# A helical minibinder on a primosomal replication protein

A phenylalanine near the N terminus offers its ring at one edge of this site on the primosomal replication protein of Glaesserella parasuis. Facing it is an 84-residue, three-helix minibinder. The structures, and every effect on binding described here, come from computation rather than experiment.

Target: MGNFTDTIITKLNDFSPILSLQISIYSHCFKLTHGSVKEFIQEILETCSHIEQSTSPEITEVYTQRLIEQYDALQKSIHLKDKKSDSPIFSQYKFTKSIHTLSKKQKLHEYYKALRALNEKLSWLIEQNYHYPEYRHMLSIKIQETENRKQKCLKAIEELSFNQE

Starting binder: SDEEEEEEVALFFAEIILKIMSKFAKIMSKKAKSPKERKRVKMEIIAILERILKKILEMQPSEYAEEVVEVAERELKRLLKALR

At the outset, binder helix 1 lies along the target's F4, I8, I68 and Y71, while helix 2 meets the stretch from target P57 to D72. Each step mutates the template, meaning the best design so far, and is judged against it.

## Along helix 1

Assuming the binder acquires I16L in helix 1 and R74E in helix 3, the complex is predicted to be far less stable. Binder I16 rests against target F4, I8 and L67, whereas R74 has no consistent partner. The variant cannot be placed reliably. Leucine's different branching may fit badly, but the charge reversal could also be responsible.

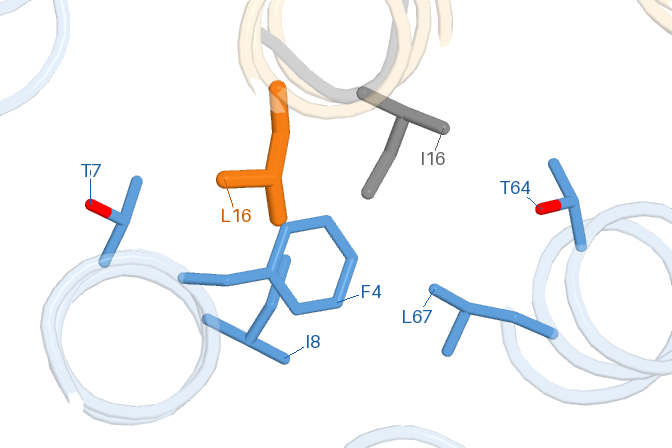
I16L near target F4, I8 and L67, with the old side chain gray, the new one orange and target residues blue. Here and below, any dashes link polar atoms that lie close in one sampled model; some don't hold up in repeat predictions, and the text doesn't count them.

What is modeled next is I16V, and it appears to enhance binding. Valine keeps only the contact with target L67, the binder shifts, and its K55 reaches target I68. I infer that a smaller β-branched side chain lets the helix settle better. I16V enters the template.

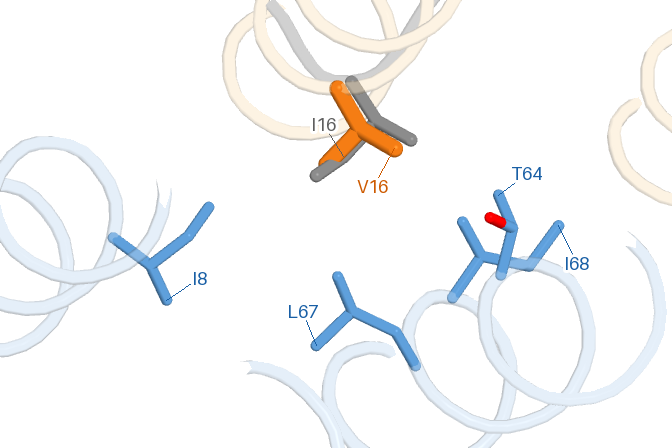
I16V beside target I8, T64, L67 and I68.

I27K, further along helix 1, leaves the binder's predicted hold tighter. Isoleucine lay against target T55 and P57; lysine instead hydrogen bonds to the backbone of target S54, and an exposed carbonyl is a natural partner for its amine. As the pose moves, binder F12 gains target T7 and F13 gains Y71 and D72, though some contacts near the binder's N terminus go. I27K is carried forward.

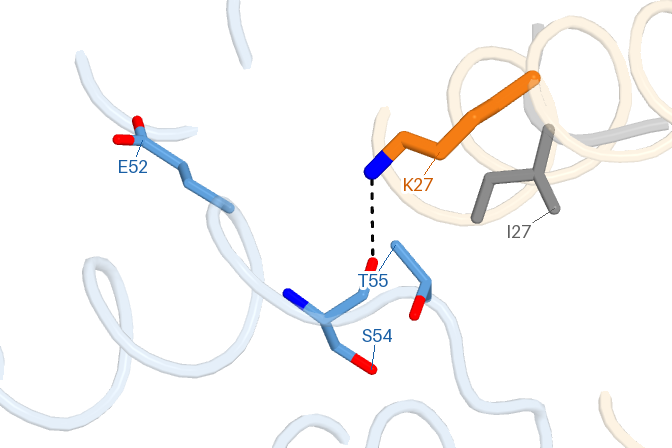
I27K near target E52, S54 and T55.

The way I see it, F13L in helix 1 is a large loss for predicted binding. The ring spans target I68, Y71 and D72, while leucine retains only Y71. The binder shifts, and its K19 leaves target M1 and G2. This patch seems to need more than a merely hydrophobic side chain.

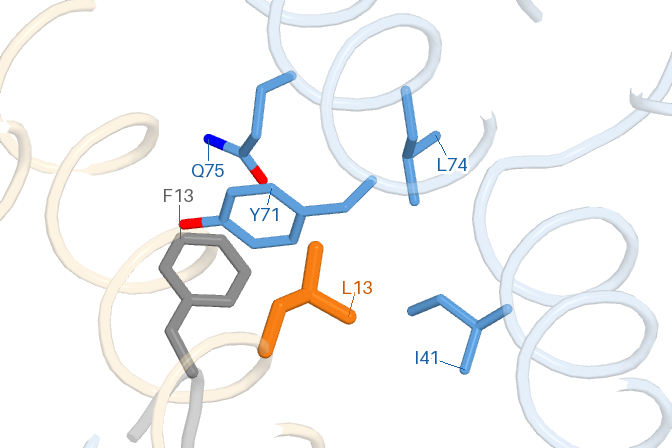
F13L with target Y71, L74 and Q75.

For the V9L/F13E variant, both in helix 1, predicted affinity falls steeply. Binder V9 only grazes target Q75, but F13E puts a carboxylate where the ring covered target I68 and Y71, beside the acidic D72. No convincing complex emerges. I suspect the glutamate, although the two mutations are not separated.

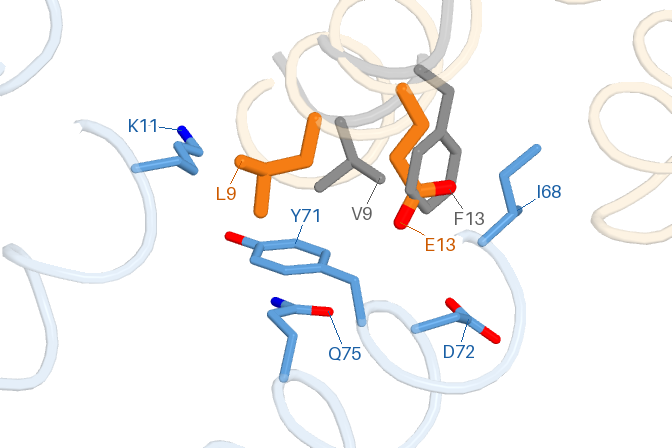
V9L/F13E near target I68, Y71, D72 and Q75.

With K19Y in the middle of helix 1, the modeled complex is less stable. Lysine lies along target M1, G2 and F4 and hydrogen bonds to T7. Tyrosine keeps F4 and finds I51 but gives up the rest, and in the shifted pose binder F13 loses target Y71 and D72. The new ring apparently cannot make up for them.

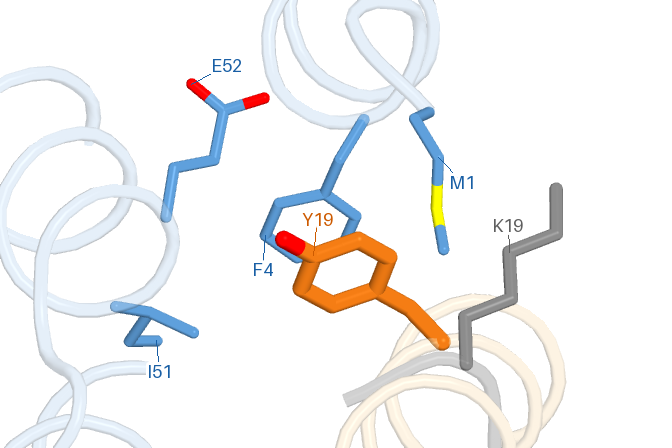
K19Y among target M1, F4, I51 and E52.

## Charged residues around the site

K55V, in helix 2, appears in the model to impair binding severely. The lysine runs past target Q65 and forms a salt bridge with E69. Valine has neither the reach nor the charge, which may be why the variant finds no dependable position.

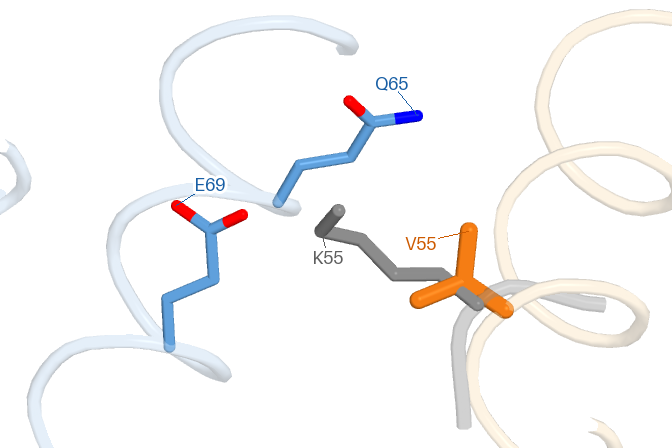
K55V opposite target Q65 and E69.

K27E leaves the computed hold much looser, with no well-defined binding mode. Glutamate cannot donate the hydrogen bond that lysine makes to the target's S54 backbone. Since isoleucine was tolerated here, the lost bond is probably only part of it: a negative charge near carbonyls and target E52 may be repelled.

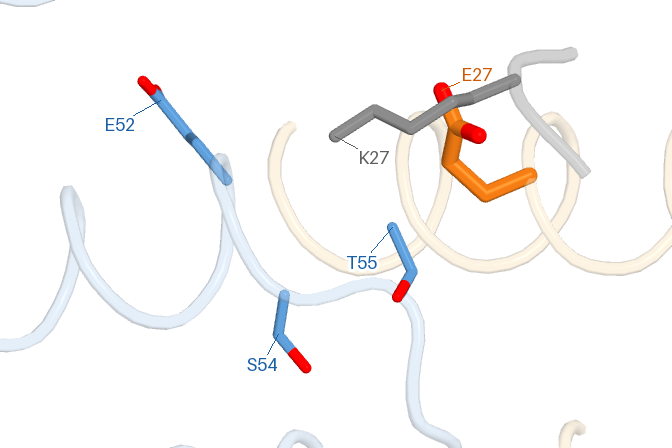
K27E near target E52, S54 and T55.

I read E8H, early in helix 1, as a major predicted loss. Binder E8 has no persistent contact in this template, yet the variant cannot be docked with any certainty. The contacts do not explain this.

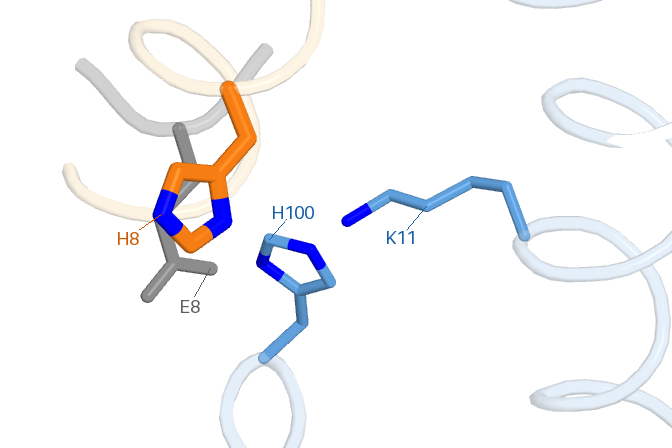
E8H with target K11 and H100.

For E4V/K27F, at opposite ends of helix 1, predicted affinity drops sharply. Binder E4 has no regular partner, while phenylalanine at 27 cannot hydrogen bond to the target's S54 backbone. The placement becomes unreliable. A bulky ring may suit that polar spot poorly, but E4V could contribute too.

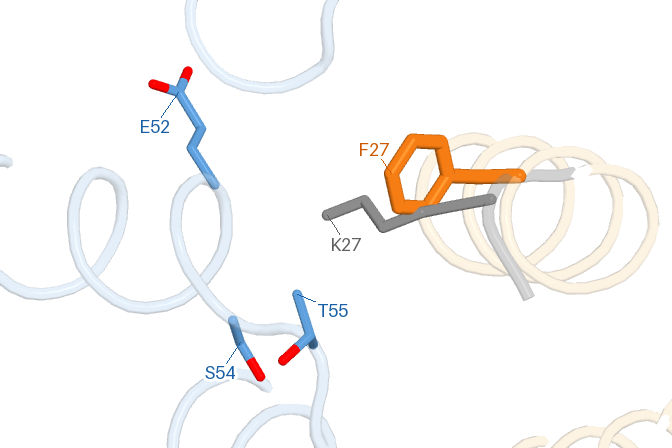
K27F, from E4V/K27F, near target E52, S54 and T55.

## The target's 55–57 loop and the helix beyond

If the binder takes F24N in helix 1, the complex is expected to be less stable. Phenylalanine covers target T55, S56, P57 and T60; asparagine merely brushes the last two. Other contacts appear, including binder M28 with target P57, but they do not seem to replace the ring's broad surface.

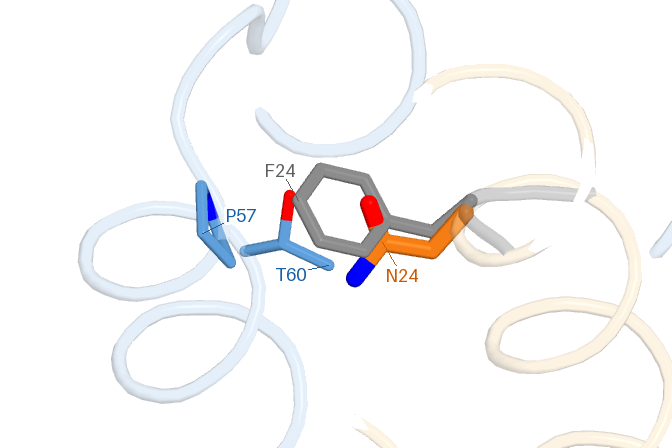
F24N beside target P57 and T60.

Modeled together in helix 1, I17Y/F24I appear to impair binding greatly. Tyrosine at 17 adds target T64 to the existing I68 contact, but isoleucine at 24 holds only target T60. The pose shifts, and helix 2 loses contacts with target P57 and T64. This fits a preference for the ring at 24, although the larger residue at 17 may also displace the binder.

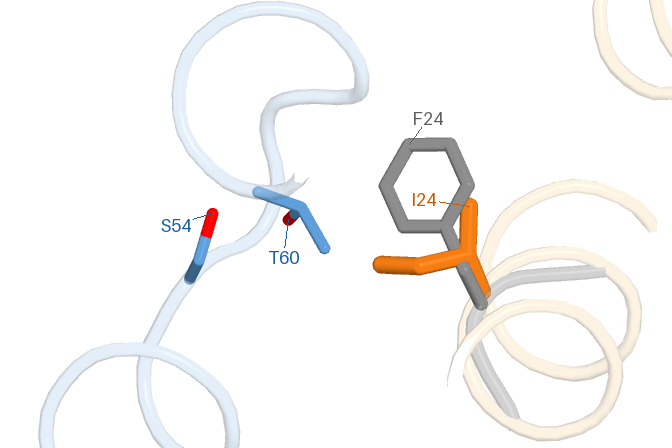
F24I, from I17Y/F24I, near target S54 and T60.

R51K/M59K, both in helix 2, leave the predicted grip far looser. Binder R51 forms a salt bridge with target E61, and M59 lies across target I68, E69 and D72. Lysines look reasonable opposite these acids, yet no trustworthy arrangement results. Losing either arginine's forked head or methionine's nonpolar packing could matter.

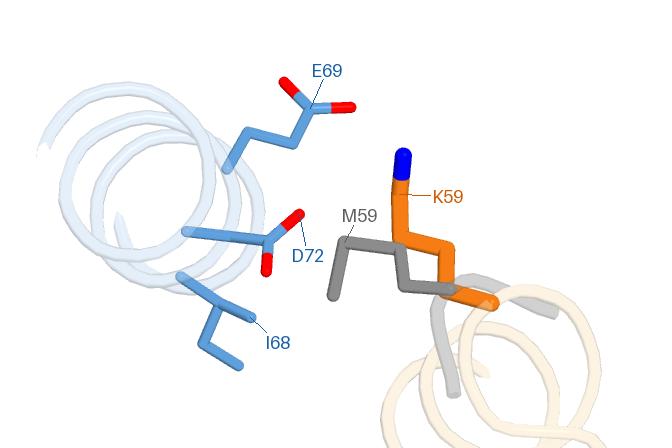
M59K, from R51K/M59K, facing target I68, E69 and D72.

## The target's N-terminal helix

To my eye, F12M in helix 1 is a heavy loss for computed binding. The ring nestles among target T7, I8, K11 and Y71, and with methionine the binder has no settled place. A flexible chain probably cannot stand in for a flat, rigid group bridging two target helices.

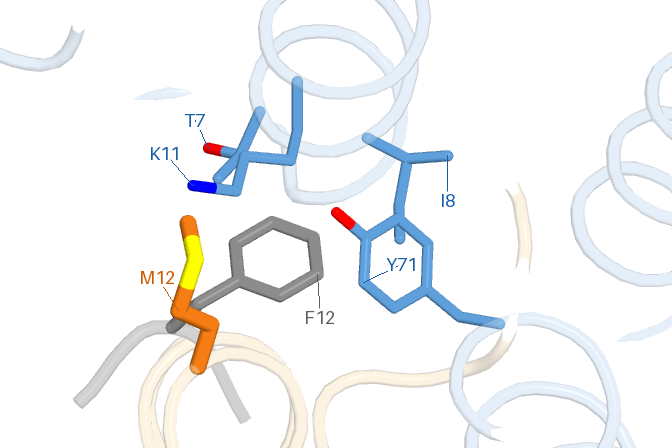
F12M among target T7, I8, K11 and Y71.

For the K19V variant, predicted affinity falls a long way. Valine touches target F4 but loses M1, G2 and the hydrogen bond to T7, despite a new contact between binder E15 and target I89. Taken with K19Y, this suggests that position 19 needs a slender side chain with a polar tip.

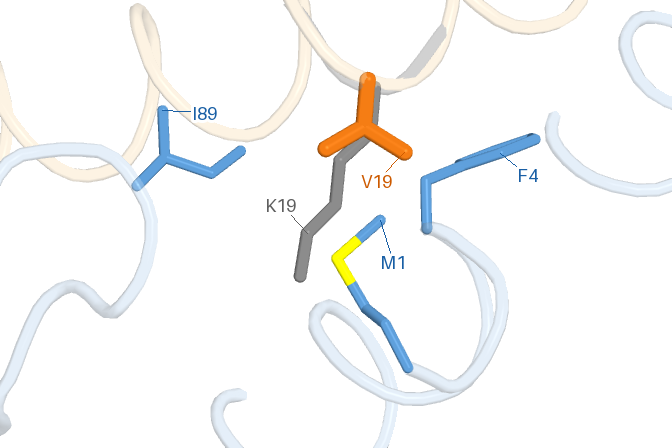
K19V near target M1, F4 and I89.

Given K19Q in helix 1 and M59R in helix 2, the complex is predicted to be more stable. Glutamine keeps all of lysine's partners and adds a hydrogen bond to the target's F4 backbone, plausible for an amide that both donates and accepts. Arginine trades methionine's packing for a salt bridge with target D72, though it sits near the like-charged target K76. Binder I20, K23 and I52 also gain contacts. Neither mutation can be credited alone, and both join the template.

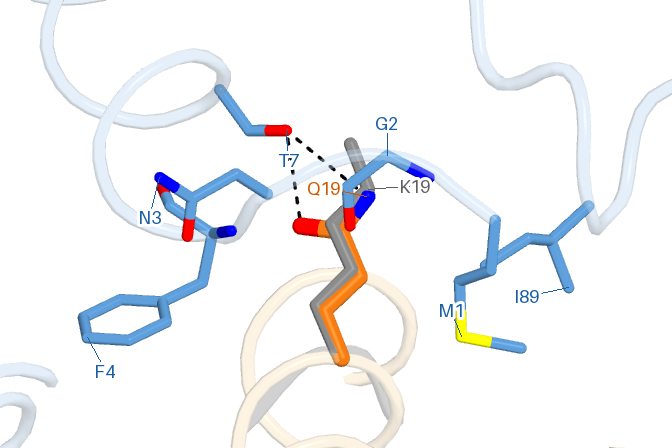
K19Q, from K19Q/M59R, with target M1, G2, F4 and T7.

## Helix 3 and the target's long loop

The model with E67R/E75R, both in helix 3, shows impaired binding. In this template, binder E67 lies against target F95 and hydrogen bonds to the T96 backbone, while E75 hydrogen bonds to target Y93. Neither arginine keeps a lasting contact, and the shifted helix 1 loses target K84, F90 and S98. This lysine-rich loop likely prefers acidic partners.

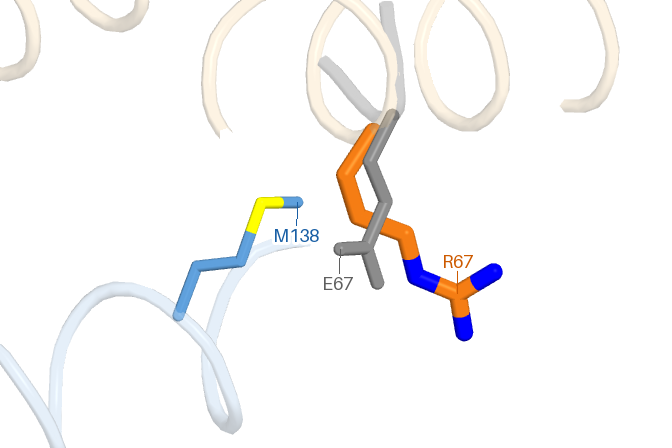
E67R, from E67R/E75R, with target M138.

L18F in helix 1 with Y64V in helix 3 leaves the modeled hold much looser. Position 18 keeps target M1 but loses I89. Binder Y64 lay against target F95, K97 and S98, with a backbone hydrogen bond to K97; valine only skims target K142. Helix 1 again loses target K84, F90 and S98. The loop seems to disengage, though either mutation could be the cause.

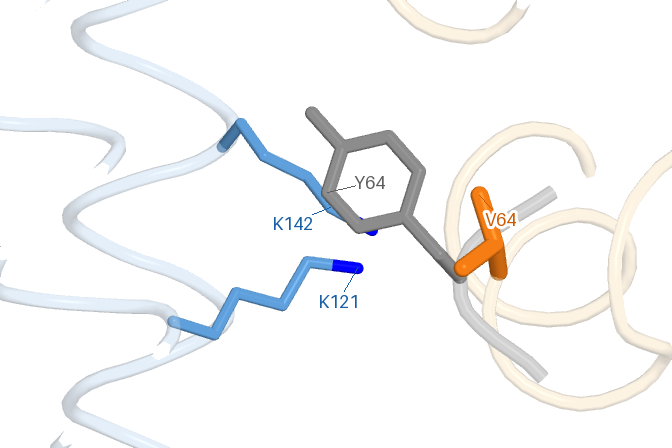
Y64V, from L18F/Y64V, with target K121 and K142.

## What this target wants

The best design carries I16V/K19Q/I27K/M59R. It is predicted to bind far better than the start, and its interface is modeled with confidence.

Final binder: SDEEEEEEVALFFAEVILQIMSKFAKKMSKKAKSPKERKRVKMEIIAILERILKKILERQPSEYAEEVVEVAERELKRLLKALR

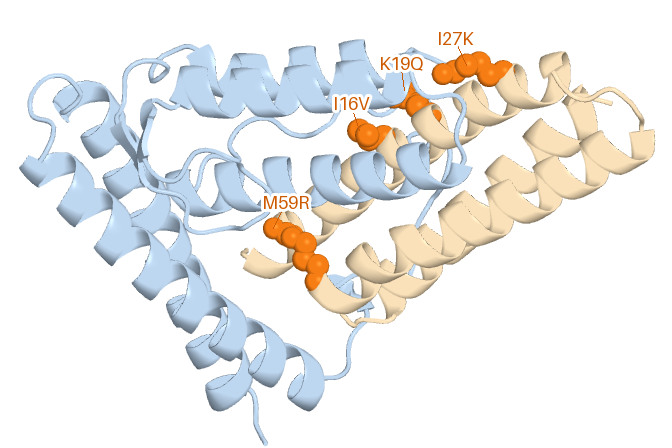
The whole final complex, with the target pale blue, the binder pale orange and side chains that differ from the start as orange spheres.

The predictions favor a helix 1 built around phenylalanines: 12 against target I8 and Y71, 13 across target I68, Y71 and D72, and 24 over target P57 and T60. Between them, a small valine suits 16. Position 19 favors a slender hydrogen bonder, lysine or glutamine, at the target's N terminus, and 27 favors lysine pointing at the target's S54 backbone.

On helix 2, the models favor keeping K55 along target Q65, with arginines at 51 and 59 facing target E61 and D72. On helix 3, they favor Y64, E67 and E75 against the target's Y93–S98 segment. Apart from K55, the evidence for these two helices comes from paired mutations, so it is less certain.

The changes the predictions argue against are replacing the three rings with smaller or more flexible groups, putting valine or tyrosine at 19, bringing an acid to 27, and reversing the charges that face the long loop. Even a residue with no obvious partner, as binder E8 was when mutated, may not be free to change.